# Designing a nanobody against ribosomal protein bS6

The target is small ribosomal subunit protein bS6 from Nitrospirota.

Target sequence: MNIYENVVILNASLPDEEINSSVSKITDIIINAGGEVIAAEMWGRRKLSYEIQKQNKGFYAMLIFKAPPPTVKKLEDFYKVLDSVIKYMVIKLDPKQVKHLEKPQTSEAEAAPPQTSETEPAPPQTGEAEPAPMEA

Starting nanobody, numbered sequentially along the chain: EVQLVESGGGLVQPGGSLRLSCTTSTSLFRLNAMGWYRQAPGKQRELVASISIAGKTDYADSMKGRFTISRDNARNTVFLEMNNLTTEDTAVYYCNAEQRRSPYDAEDYWGQGTQVTVSS

Computed backbone of the complex, before any changes:
């Protein structure tokens, strides 16, 4: 079992549902090969530094996964035939590089109830920043 | 965007059982840590159970042995099996999904909640 970082760039012109389905299929390949996803980050739609396949934006997803080495070839072969993928990179990681990403997943930022007070905070009407008064 | 729909709540007698479900319309379900929280009237919301992307489970101490969290990645559904219910389990139960955007930032998605009432 090795740990890998997989960054994939998907066609940002596709509907979110199709993008999500493609990421799900990627995850299925990892799981079906006997691996597991350790972490996932959905970076979202971003401008590309150069045009790829007539696109100037891509949807970026990053997966950290643990899997047997043959999994990488299966993934890369899948990426080569999947129309929704415009670029990918799979890198083997040292266990030290991912130790902080293997922390237990908790909702500590959401340990308090979601802000379910009956008073929904007004949308921040602070586009005009309230500068601190200059001190005298 | 992840949208969550809870179901399976309702009225049950003490000692009874219920199974809660939470389904999403997106196929990114397996890339989220999932959790069940509950909030009784006048109390703070509390964690009931969580399940990681990899399927590792964690339970609040008072729920161990009575409640079981599980996930069905093929159906984009997380479950909470609740057994031996007591009136103290009466609450609104919320499904939570955590989608990481970076090591330091995550979006949390919440369902609207499903009412569980344990009453004779």
């Amino acid at each position: 079992m090795n740990i890998y970082e997989n960054v994939v760039i998907l066609n940002a012109s596709l509907p979110d549902e199709e993008i999500n389905s493609s990421v799900s299929k990627i995850t299925d390949i990892i799981i079906n090969a006997g691996g597991e996803v350790i972490a996932a980050e959905m970076w979202g739609r971003r401008k590309l530094s150069y045009e790829i396949q007539k696109q100037n934006k891509g949807f970026y997803a990053m997966l950290i996964f643990k899997a047997p080495p043959p999994t990488v070839k299966k993934l890369e072969d899948f990426y080569k035939v999947l129309d929704s993928v415009i670029k990918y990179m799979v890198i083997k990681l040292d266990p030290k590089q991912v130790k902080h990403l293997e922390k237990p997943q908790t909702s500590e930022a959401e340990a308090a109830p979601p802000q379910t007070s009956e008073t929904e905070p007004a949308p921040p009407q602070t586009g005009e920043a309230e500068p601190a008064p200059m001190e005298a | 965007e992840v949208q969550l729909v809870e179901s399976g709540g309702g009225l049950v007698q003490p000692g009874g059982s219920l199974r809660l479900s939470c389904t999403t319309s997106t196929s990114l379900f397996r890339l989220n840590a999932m959790g069940w929280y509950r909030q009784a009237p006048g109390k703070q919301r509390e964690l009931v159970a969580s399940i990681s992307i990899a399927g590792k489970t964690d339970y609040a101490d008072s729920m161990k042995g009575r409640f079981t969290i599980s996930r069905d990645n093929a159906r984009n559904t997380v479950f909470l099996e609740m057994n031996n219910l007591t009136t103290e389990d009466t609450a609104v139960y919320y499904c939570n999904a955590e989608q990481r955007r970076s090591p330091y930032d995550a979006e949390d998605y919440w369902g609207q909640g499903t009412q569980v009432t344990v009453s004779s």

Every structure and binding outcome here is computed; none is measured.

## 1. p.Ser27Ala

Binder Ser27, in CDR1, grazes target Glu17, Asn20, Ser21 and Ser24. With alanine there, the design ranks lower than the start, which remains the running best. No reliable pose emerges; perhaps alanine offers too little to this polar, largely helical surface.

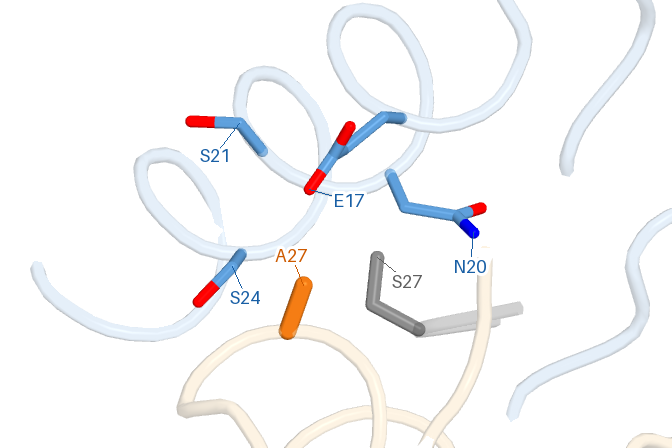
The p.Ser27Ala site beside target Glu17, Asn20, Ser21 and Ser24, with the old side chain gray, the new one orange and target residues blue. Each close-up shows one of several predicted models, with close polar atoms joined by dashes; the text follows the consensus of the predictions, so the two can differ.

## 2. p.Ser102Val

In CDR3, binder Ser102 just brushes target Glu41. The valine design is a poorer predicted binder and is dropped. Its placement is uncertain, but the loop may need a small, adaptable residue here.

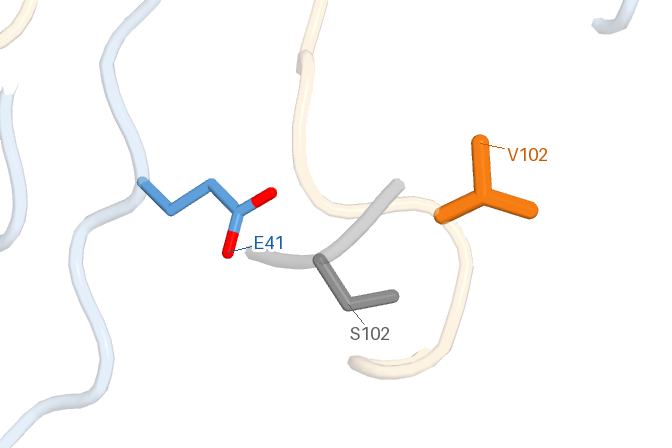
The p.Ser102Val site with target Glu41.

## 3. p.Tyr104Arg

Binder Tyr104, also in CDR3, has no lasting contact with the target. Arginine is predicted to stabilize the complex, making this the running best. The pose moves and binder Ile53 gains packing against target Ile38. Arg104 itself makes no steady contact, so any benefit seems indirect.

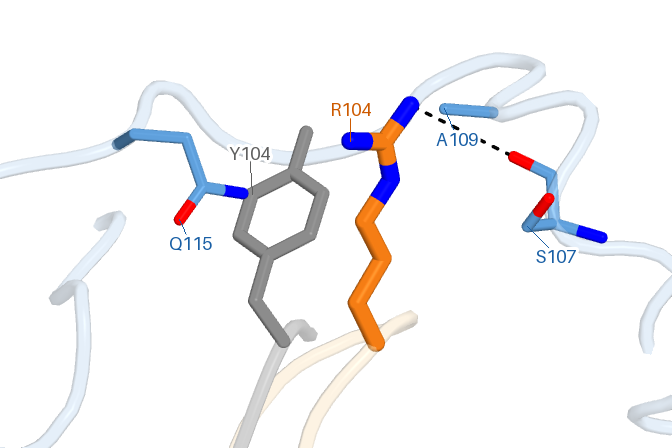
The p.Tyr104Arg site near target Ser107, Ala109 and Gln115.

## 4. p.Leu28Phe and p.Asp58Asn

Binder Leu28 in CDR1 rests on target Asn20 and Val23, while Asp58 in CDR2 has no regular partner. The pair is predicted to bind worse and is discarded. The model cannot place it with confidence. A ring may fit the helix less well than leucine, though the mutations are not separated.

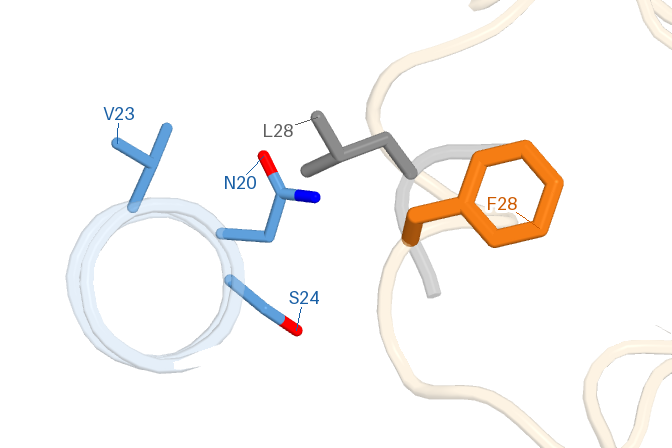
The p.Leu28Phe site with target Asn20, Val23 and Ser24.

## 5. p.Lys56Met and p.Ser102Phe

Binder Lys56 in CDR2 packs against target Glu102 and forms a salt bridge with it; binder Ser102 skims target Glu41. This design ranks far lower, so design 3 stands. There is no dependable pose. Methionine cannot form the salt bridge and phenylalanine may crowd CDR3, but the blame cannot be divided.

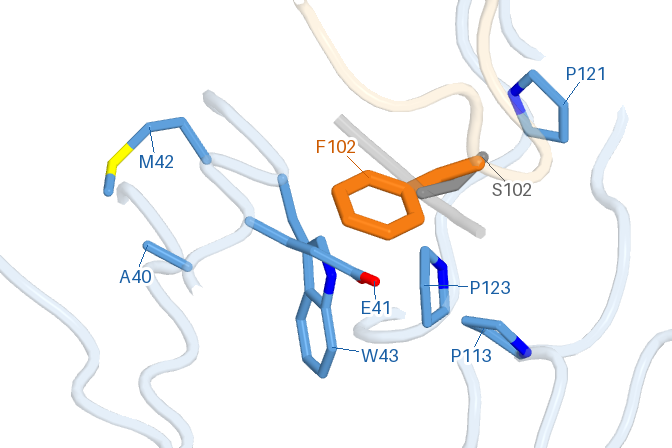
The p.Ser102Phe site near target Ala40, Glu41, Met42 and Trp43.

## 6. p.Arg104Gln

Binder Arg104 has no consistent target partner. Glutamine leaves predicted binding about unchanged, and arginine stays. Gln104 also lacks a partner. In the shifted pose, binder Trp110 meets target Pro124 and binder Lys56 loses its salt bridge to target Glu102. Positive charge at 104 therefore looks dispensable.

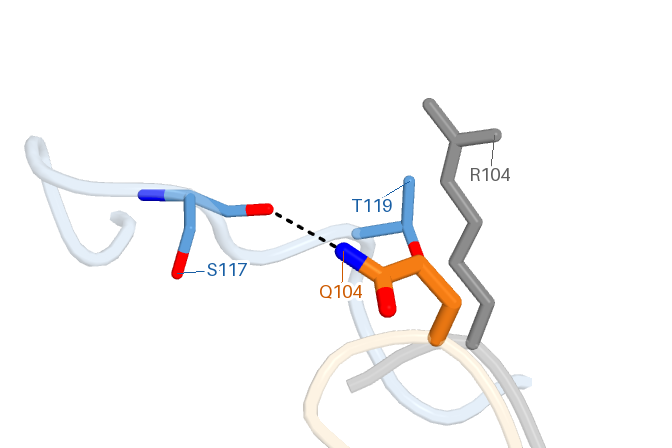
The p.Arg104Gln site near target Ser117 and Thr119.

## 7. p.Pro103Arg and p.Asp108Tyr

Within CDR3, binder Pro103 lies against target Glu41, and Asp108 makes no steady contact. The result is a better predicted binder and becomes the running best. The pose adjusts, Arg103 hydrogen-bonds through its backbone to Glu41, and Tyr108 grazes target Ala109. Replacing proline frees a backbone NH, and both mutations make the loop less negative near an acidic target. Either could help.

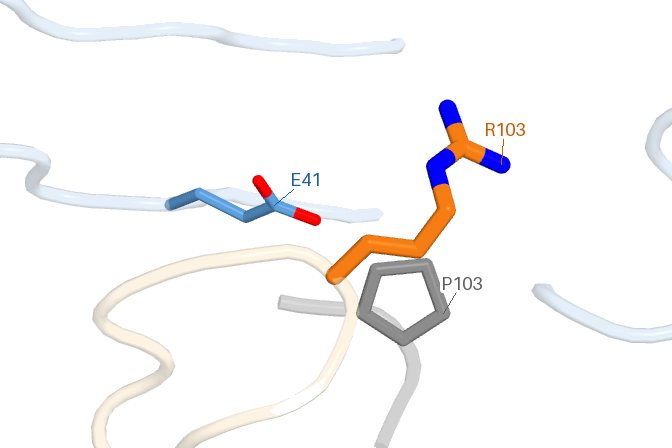
The p.Pro103Arg site with target Glu41.

## 8. p.Ser27Ile and p.Asp58Asn

Binder Ser27 lightly touches target Asn20 and Ser24, and binder Asp58 brushes target Pro104. Together the mutations rank higher, and both are carried forward.

In the new pose Ile27 packs against target Asn20, Ser21 and Ser24, while Asn58 skims target Pro104 and Thr106. Binder Leu28 gains target Ser24, though binder Arg30 loses its salt bridge to target Asp28. Fuller coverage of the helix is a plausible, unisolated cause. Asn58 also appeared in design 4, so it does not always bring a penalty.

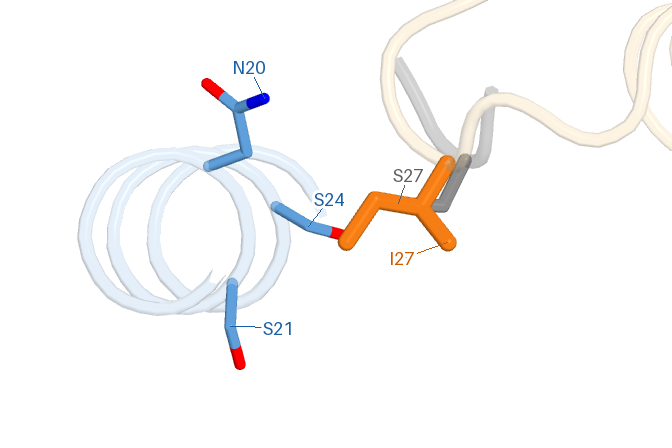
The p.Ser27Ile site with target Asn20, Ser21 and Ser24.

## 9. p.Arg100Ala

Binder Arg100 in CDR3 packs against target Glu41 and shares a backbone-to-backbone hydrogen bond with target Met42. Alanine is predicted to destabilize the complex and is not kept. Both contacts survive a change of pose, so they do not explain the loss. Arginine's charge may matter near Glu41.

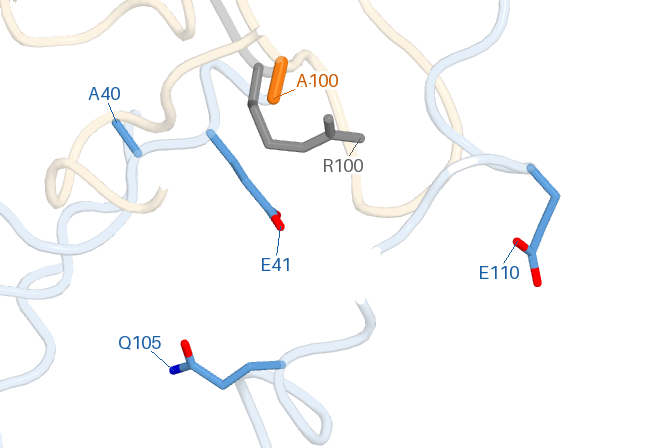
The p.Arg100Ala site with target Ala40, Glu41, Gln105 and Glu110.

## 10. p.Leu28Tyr and p.Lys56Glu

Binder Leu28 covers target Asn20, Val23 and Ser24; binder Lys56 lies along target Lys103 and Pro104. Predicted binding is far worse, leaving design 8 as the running best.

The pose shifts, with Tyr28 against target Asn20 and Met42 and Glu56 close to the like-charged target Glu102. Binder Ile27 leaves target Ser21 and Ser24. Binder Arg30 regains its salt bridge and binder Arg103 reaches target Leu101, but repulsion and poorer helix packing probably outweigh these gains.

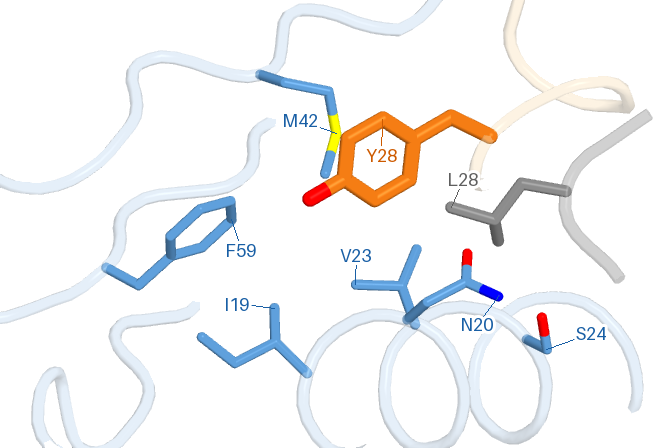
The p.Leu28Tyr site with target Asn20, Val23, Ser24 and Met42.

## 11. p.Lys56Ser

Here binder Lys56, resting on target Lys103 and Pro104, is replaced alone. The design ranks about level with the running best, which is retained. Ser56 still packs against Pro104 after the pose moves. This suggests that the position needs no positive charge.

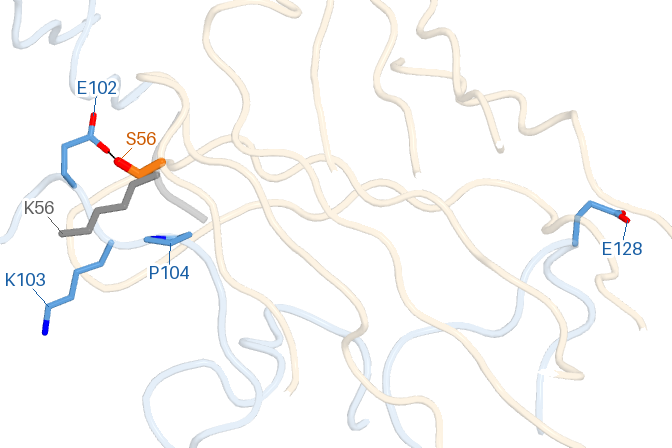
The p.Lys56Ser site with target Glu102, Lys103 and Pro104.

## 12. p.Gln99Phe

Binder Gln99 in CDR3 sits against target Met42. Phenylalanine gives a much poorer predicted binder and is set aside. No trustworthy pose is found. Aromatic rings often pair well with methionine, but this one may be too bulky beside the neighboring backbone hydrogen bond.

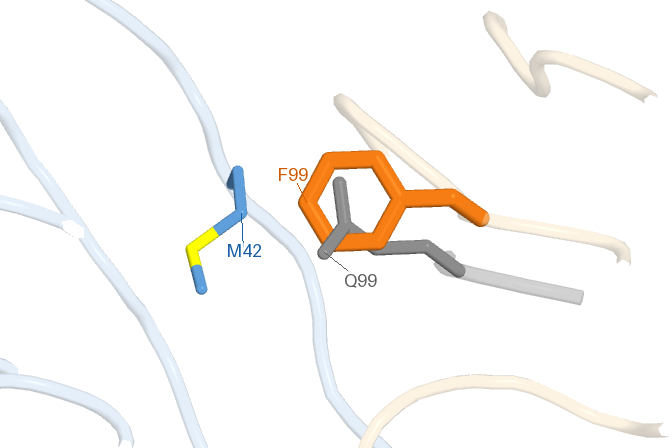
The p.Gln99Phe site with target Met42.

## 13. p.Asn32Leu

Binder Asn32 in CDR1 makes no sustained target contact. With leucine the design is predicted to bind better and takes over as the running best. Leu32 has no steady partner either, but the pose changes and binder framework Arg45 meets target Pro113. The contacts give no clear explanation; leucine may influence the loop's shape.

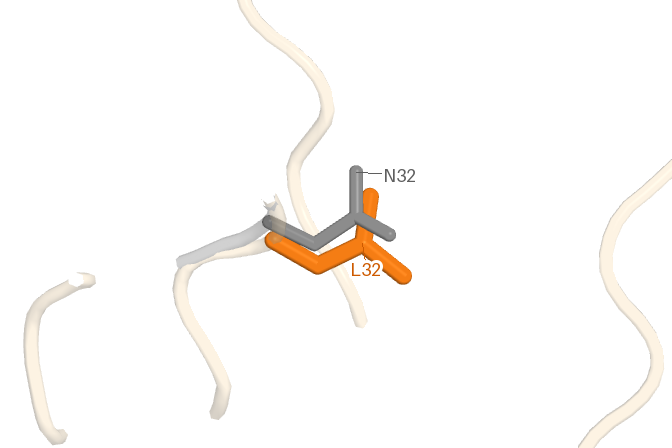
The p.Asn32Leu site, with no target residue near enough to draw.

## 14. p.Leu28Phe, p.Leu31Met, p.Ser52Tyr and p.Ala54Met

In CDR1, binder Leu28 contacts target Asn20, Val23 and Ser24, and binder Leu31 contacts target Val37, Ala40 and Leu63. In CDR2, Ser52 rests on target Pro104 and Ala54 grazes target Val37 and Ile38. The combination ranks much lower and is abandoned. Its pose is unresolved. Larger or longer side chains may overfill the interface, though none can be singled out.

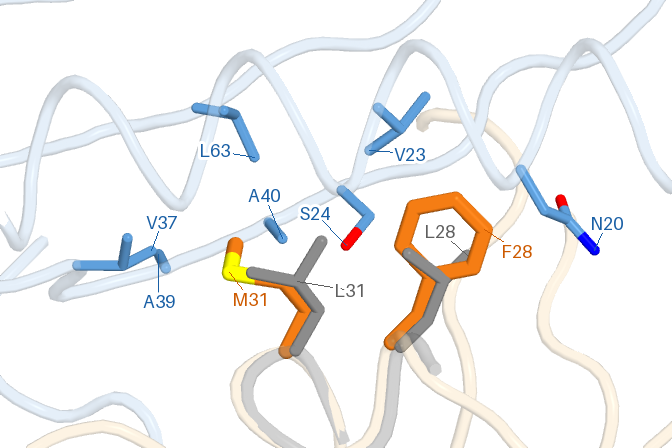
The p.Leu31Met and p.Leu28Phe sites with target Asn20, Val23, Val37, Ala40 and Leu63.

## 15. p.Leu31Arg, p.Asn96Gly, p.Gln99Glu and p.Tyr108Thr

Binder Leu31 occupies the patch formed by target Val37, Ala40 and Leu63. In CDR3, Asn96 has no steady partner, Gln99 contacts target Met42, and Tyr108 packs against target Glu110 and Pro114, hydrogen-bonding to the former. These mutations are predicted to destabilize the complex greatly, so design 13 holds. No convincing pose remains. Possible causes include a charge in the hydrophobic patch, an acid near target Glu41 and the lost tyrosine contacts.

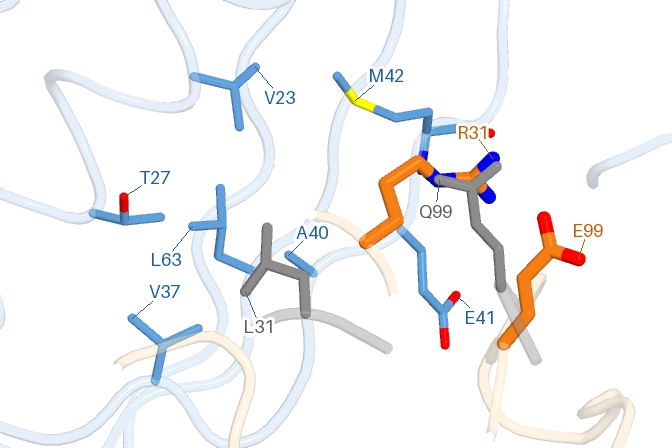
The p.Leu31Arg and p.Gln99Glu sites with target Val37, Ala40, Glu41, Met42 and Leu63.

## 16. p.Ile27Lys and p.Ser102Pro

Binder Ile27 lies across target Asn20, Ser21 and Ser24, while binder Ser102 brushes target Glu41, Trp43 and Pro124. The design is a far poorer predicted binder and goes no further.

In a rearranged pose, Lys27 forms a salt bridge with target Glu17, and Pro102 packs against target Ala39, Ala40, Met62 and Ile64. Binder Arg30, Gln99 and Arg100 gain contacts too, but binder Leu28 leaves target Val23 and Ser24, and Arg30 leaves target Ile31. The new contacts apparently cannot replace that helix packing.

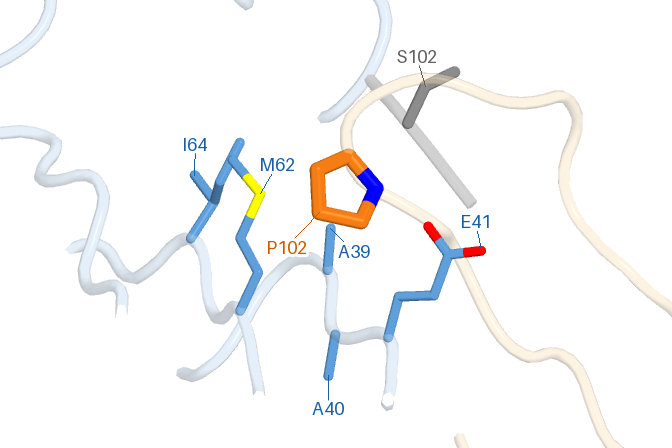
The p.Ser102Pro site with target Ala39, Ala40, Glu41, Met62 and Ile64.

## 17. p.Arg101Ser

Binder Arg101 in CDR3 only skims target Glu41, Met42, Trp43, Arg46 and Pro124. Serine is predicted to bind much worse, so arginine stays. The model settles on no clear pose. Such light contacts hardly explain the drop; arginine's reach or charge may help position the loop.

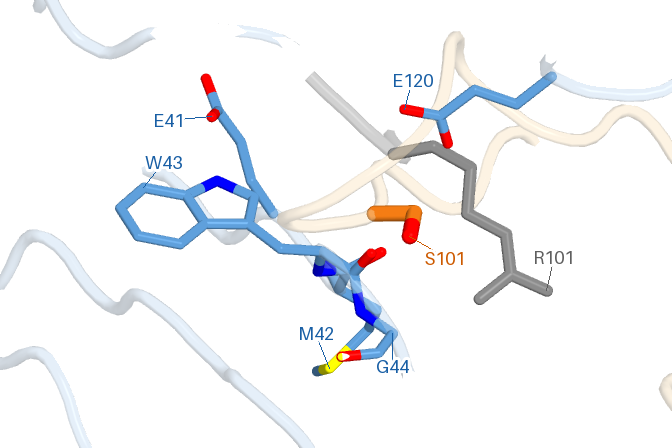
The p.Arg101Ser site with target Glu41, Met42, Trp43, Gly44 and Glu120.

## 18. p.Ala33Pro, p.Ala54Pro, p.Lys56Ile and p.Asp105Tyr

Binder Ala33 in CDR1 and Asp105 in CDR3 lack steady contacts. In CDR2, Ala54 grazes target Val37 and Ile38, and Lys56 grazes target Glu102. This design ranks higher and becomes the running best.

As the pose shifts, Pro33 brushes target Gln105, Pro54 packs against target Ile38, and Ile56 covers target Glu102 and Pro104. Tyr105 has no regular partner. Binder Arg30 gains hydrogen bonds to target Ser24 and a salt bridge to target Asp28, while binder Arg45 leaves target Pro113. Stiffer loops and closer CDR2 packing may contribute, but no mutation earns the credit alone.

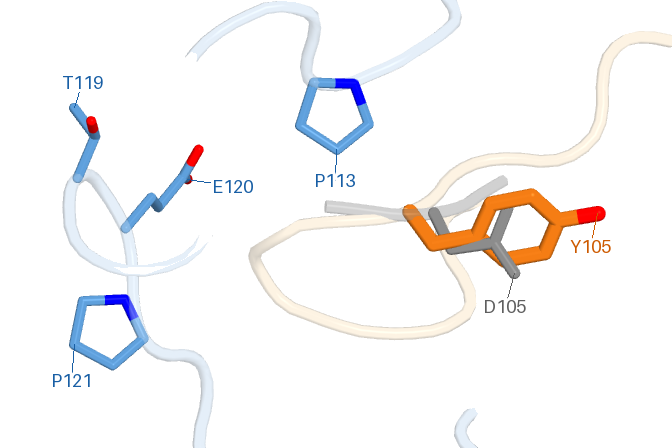
The p.Asp105Tyr site near target Pro113, Thr119, Glu120 and Pro121.

## What this target wants from a binder

Design 18 is the best overall, ranking far above the start with a confidently modelled interface. It carries the mutations from designs 3, 7, 8, 13 and 18.

Final sequence: EVQLVESGGGLVQPGGSLRLSCTTSTILFRLLPMGWYRQAPGKQRELVASISIPGITNYADSMKGRFTISRDNARNTVFLEMNNLTTEDTAVYYCNAEQRRSRRYAEYYWGQGTQVTVSS

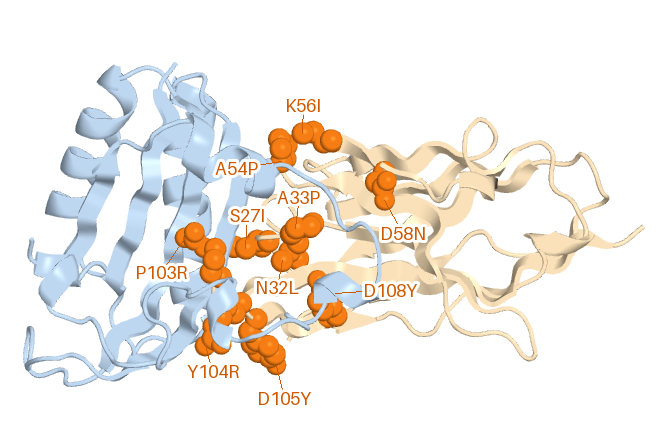
The final complex, with the target pale blue, the binder pale orange and side chains that differ from the start as orange spheres.

Against the target helix spanning Asn20 to Ile31, the predictions favor aliphatic side chains at binder positions 27 and 28, with binder Arg30 reaching target Ser24 and Asp28. The hydrophobic strand surface around target Val37, Ile38, Ala40 and Leu63 suits binder Leu31, Ile53 and Pro54.

At target Glu41 and Met42, they favor a basic CDR3 able to make backbone hydrogen bonds. Binder Gln99, Arg100, Arg101 and Ser102 each rank above their single replacements, and Arg103 forms a salt bridge with Glu41.

The target stretch from Glu102 to Ser107 meets binder Leu47 and Ile56 through packing, and binder Tyr37, Ser50, Ser52, Asn58 and Asn96 through hydrogen bonds, mostly to target Gln105. These roles rest largely on the final model. Binder Leu32 and Arg104 are favored over the starting residues without steady contacts of their own.

The predictions argue against phenylalanine at binder position 99, valine at 102, and shortening Arg100 or Arg101. Less certainly, because these were tried only in combinations, they disfavor aromatic rings at 28, charge at 27 or 31, an acid at 56, and phenylalanine or proline at 102.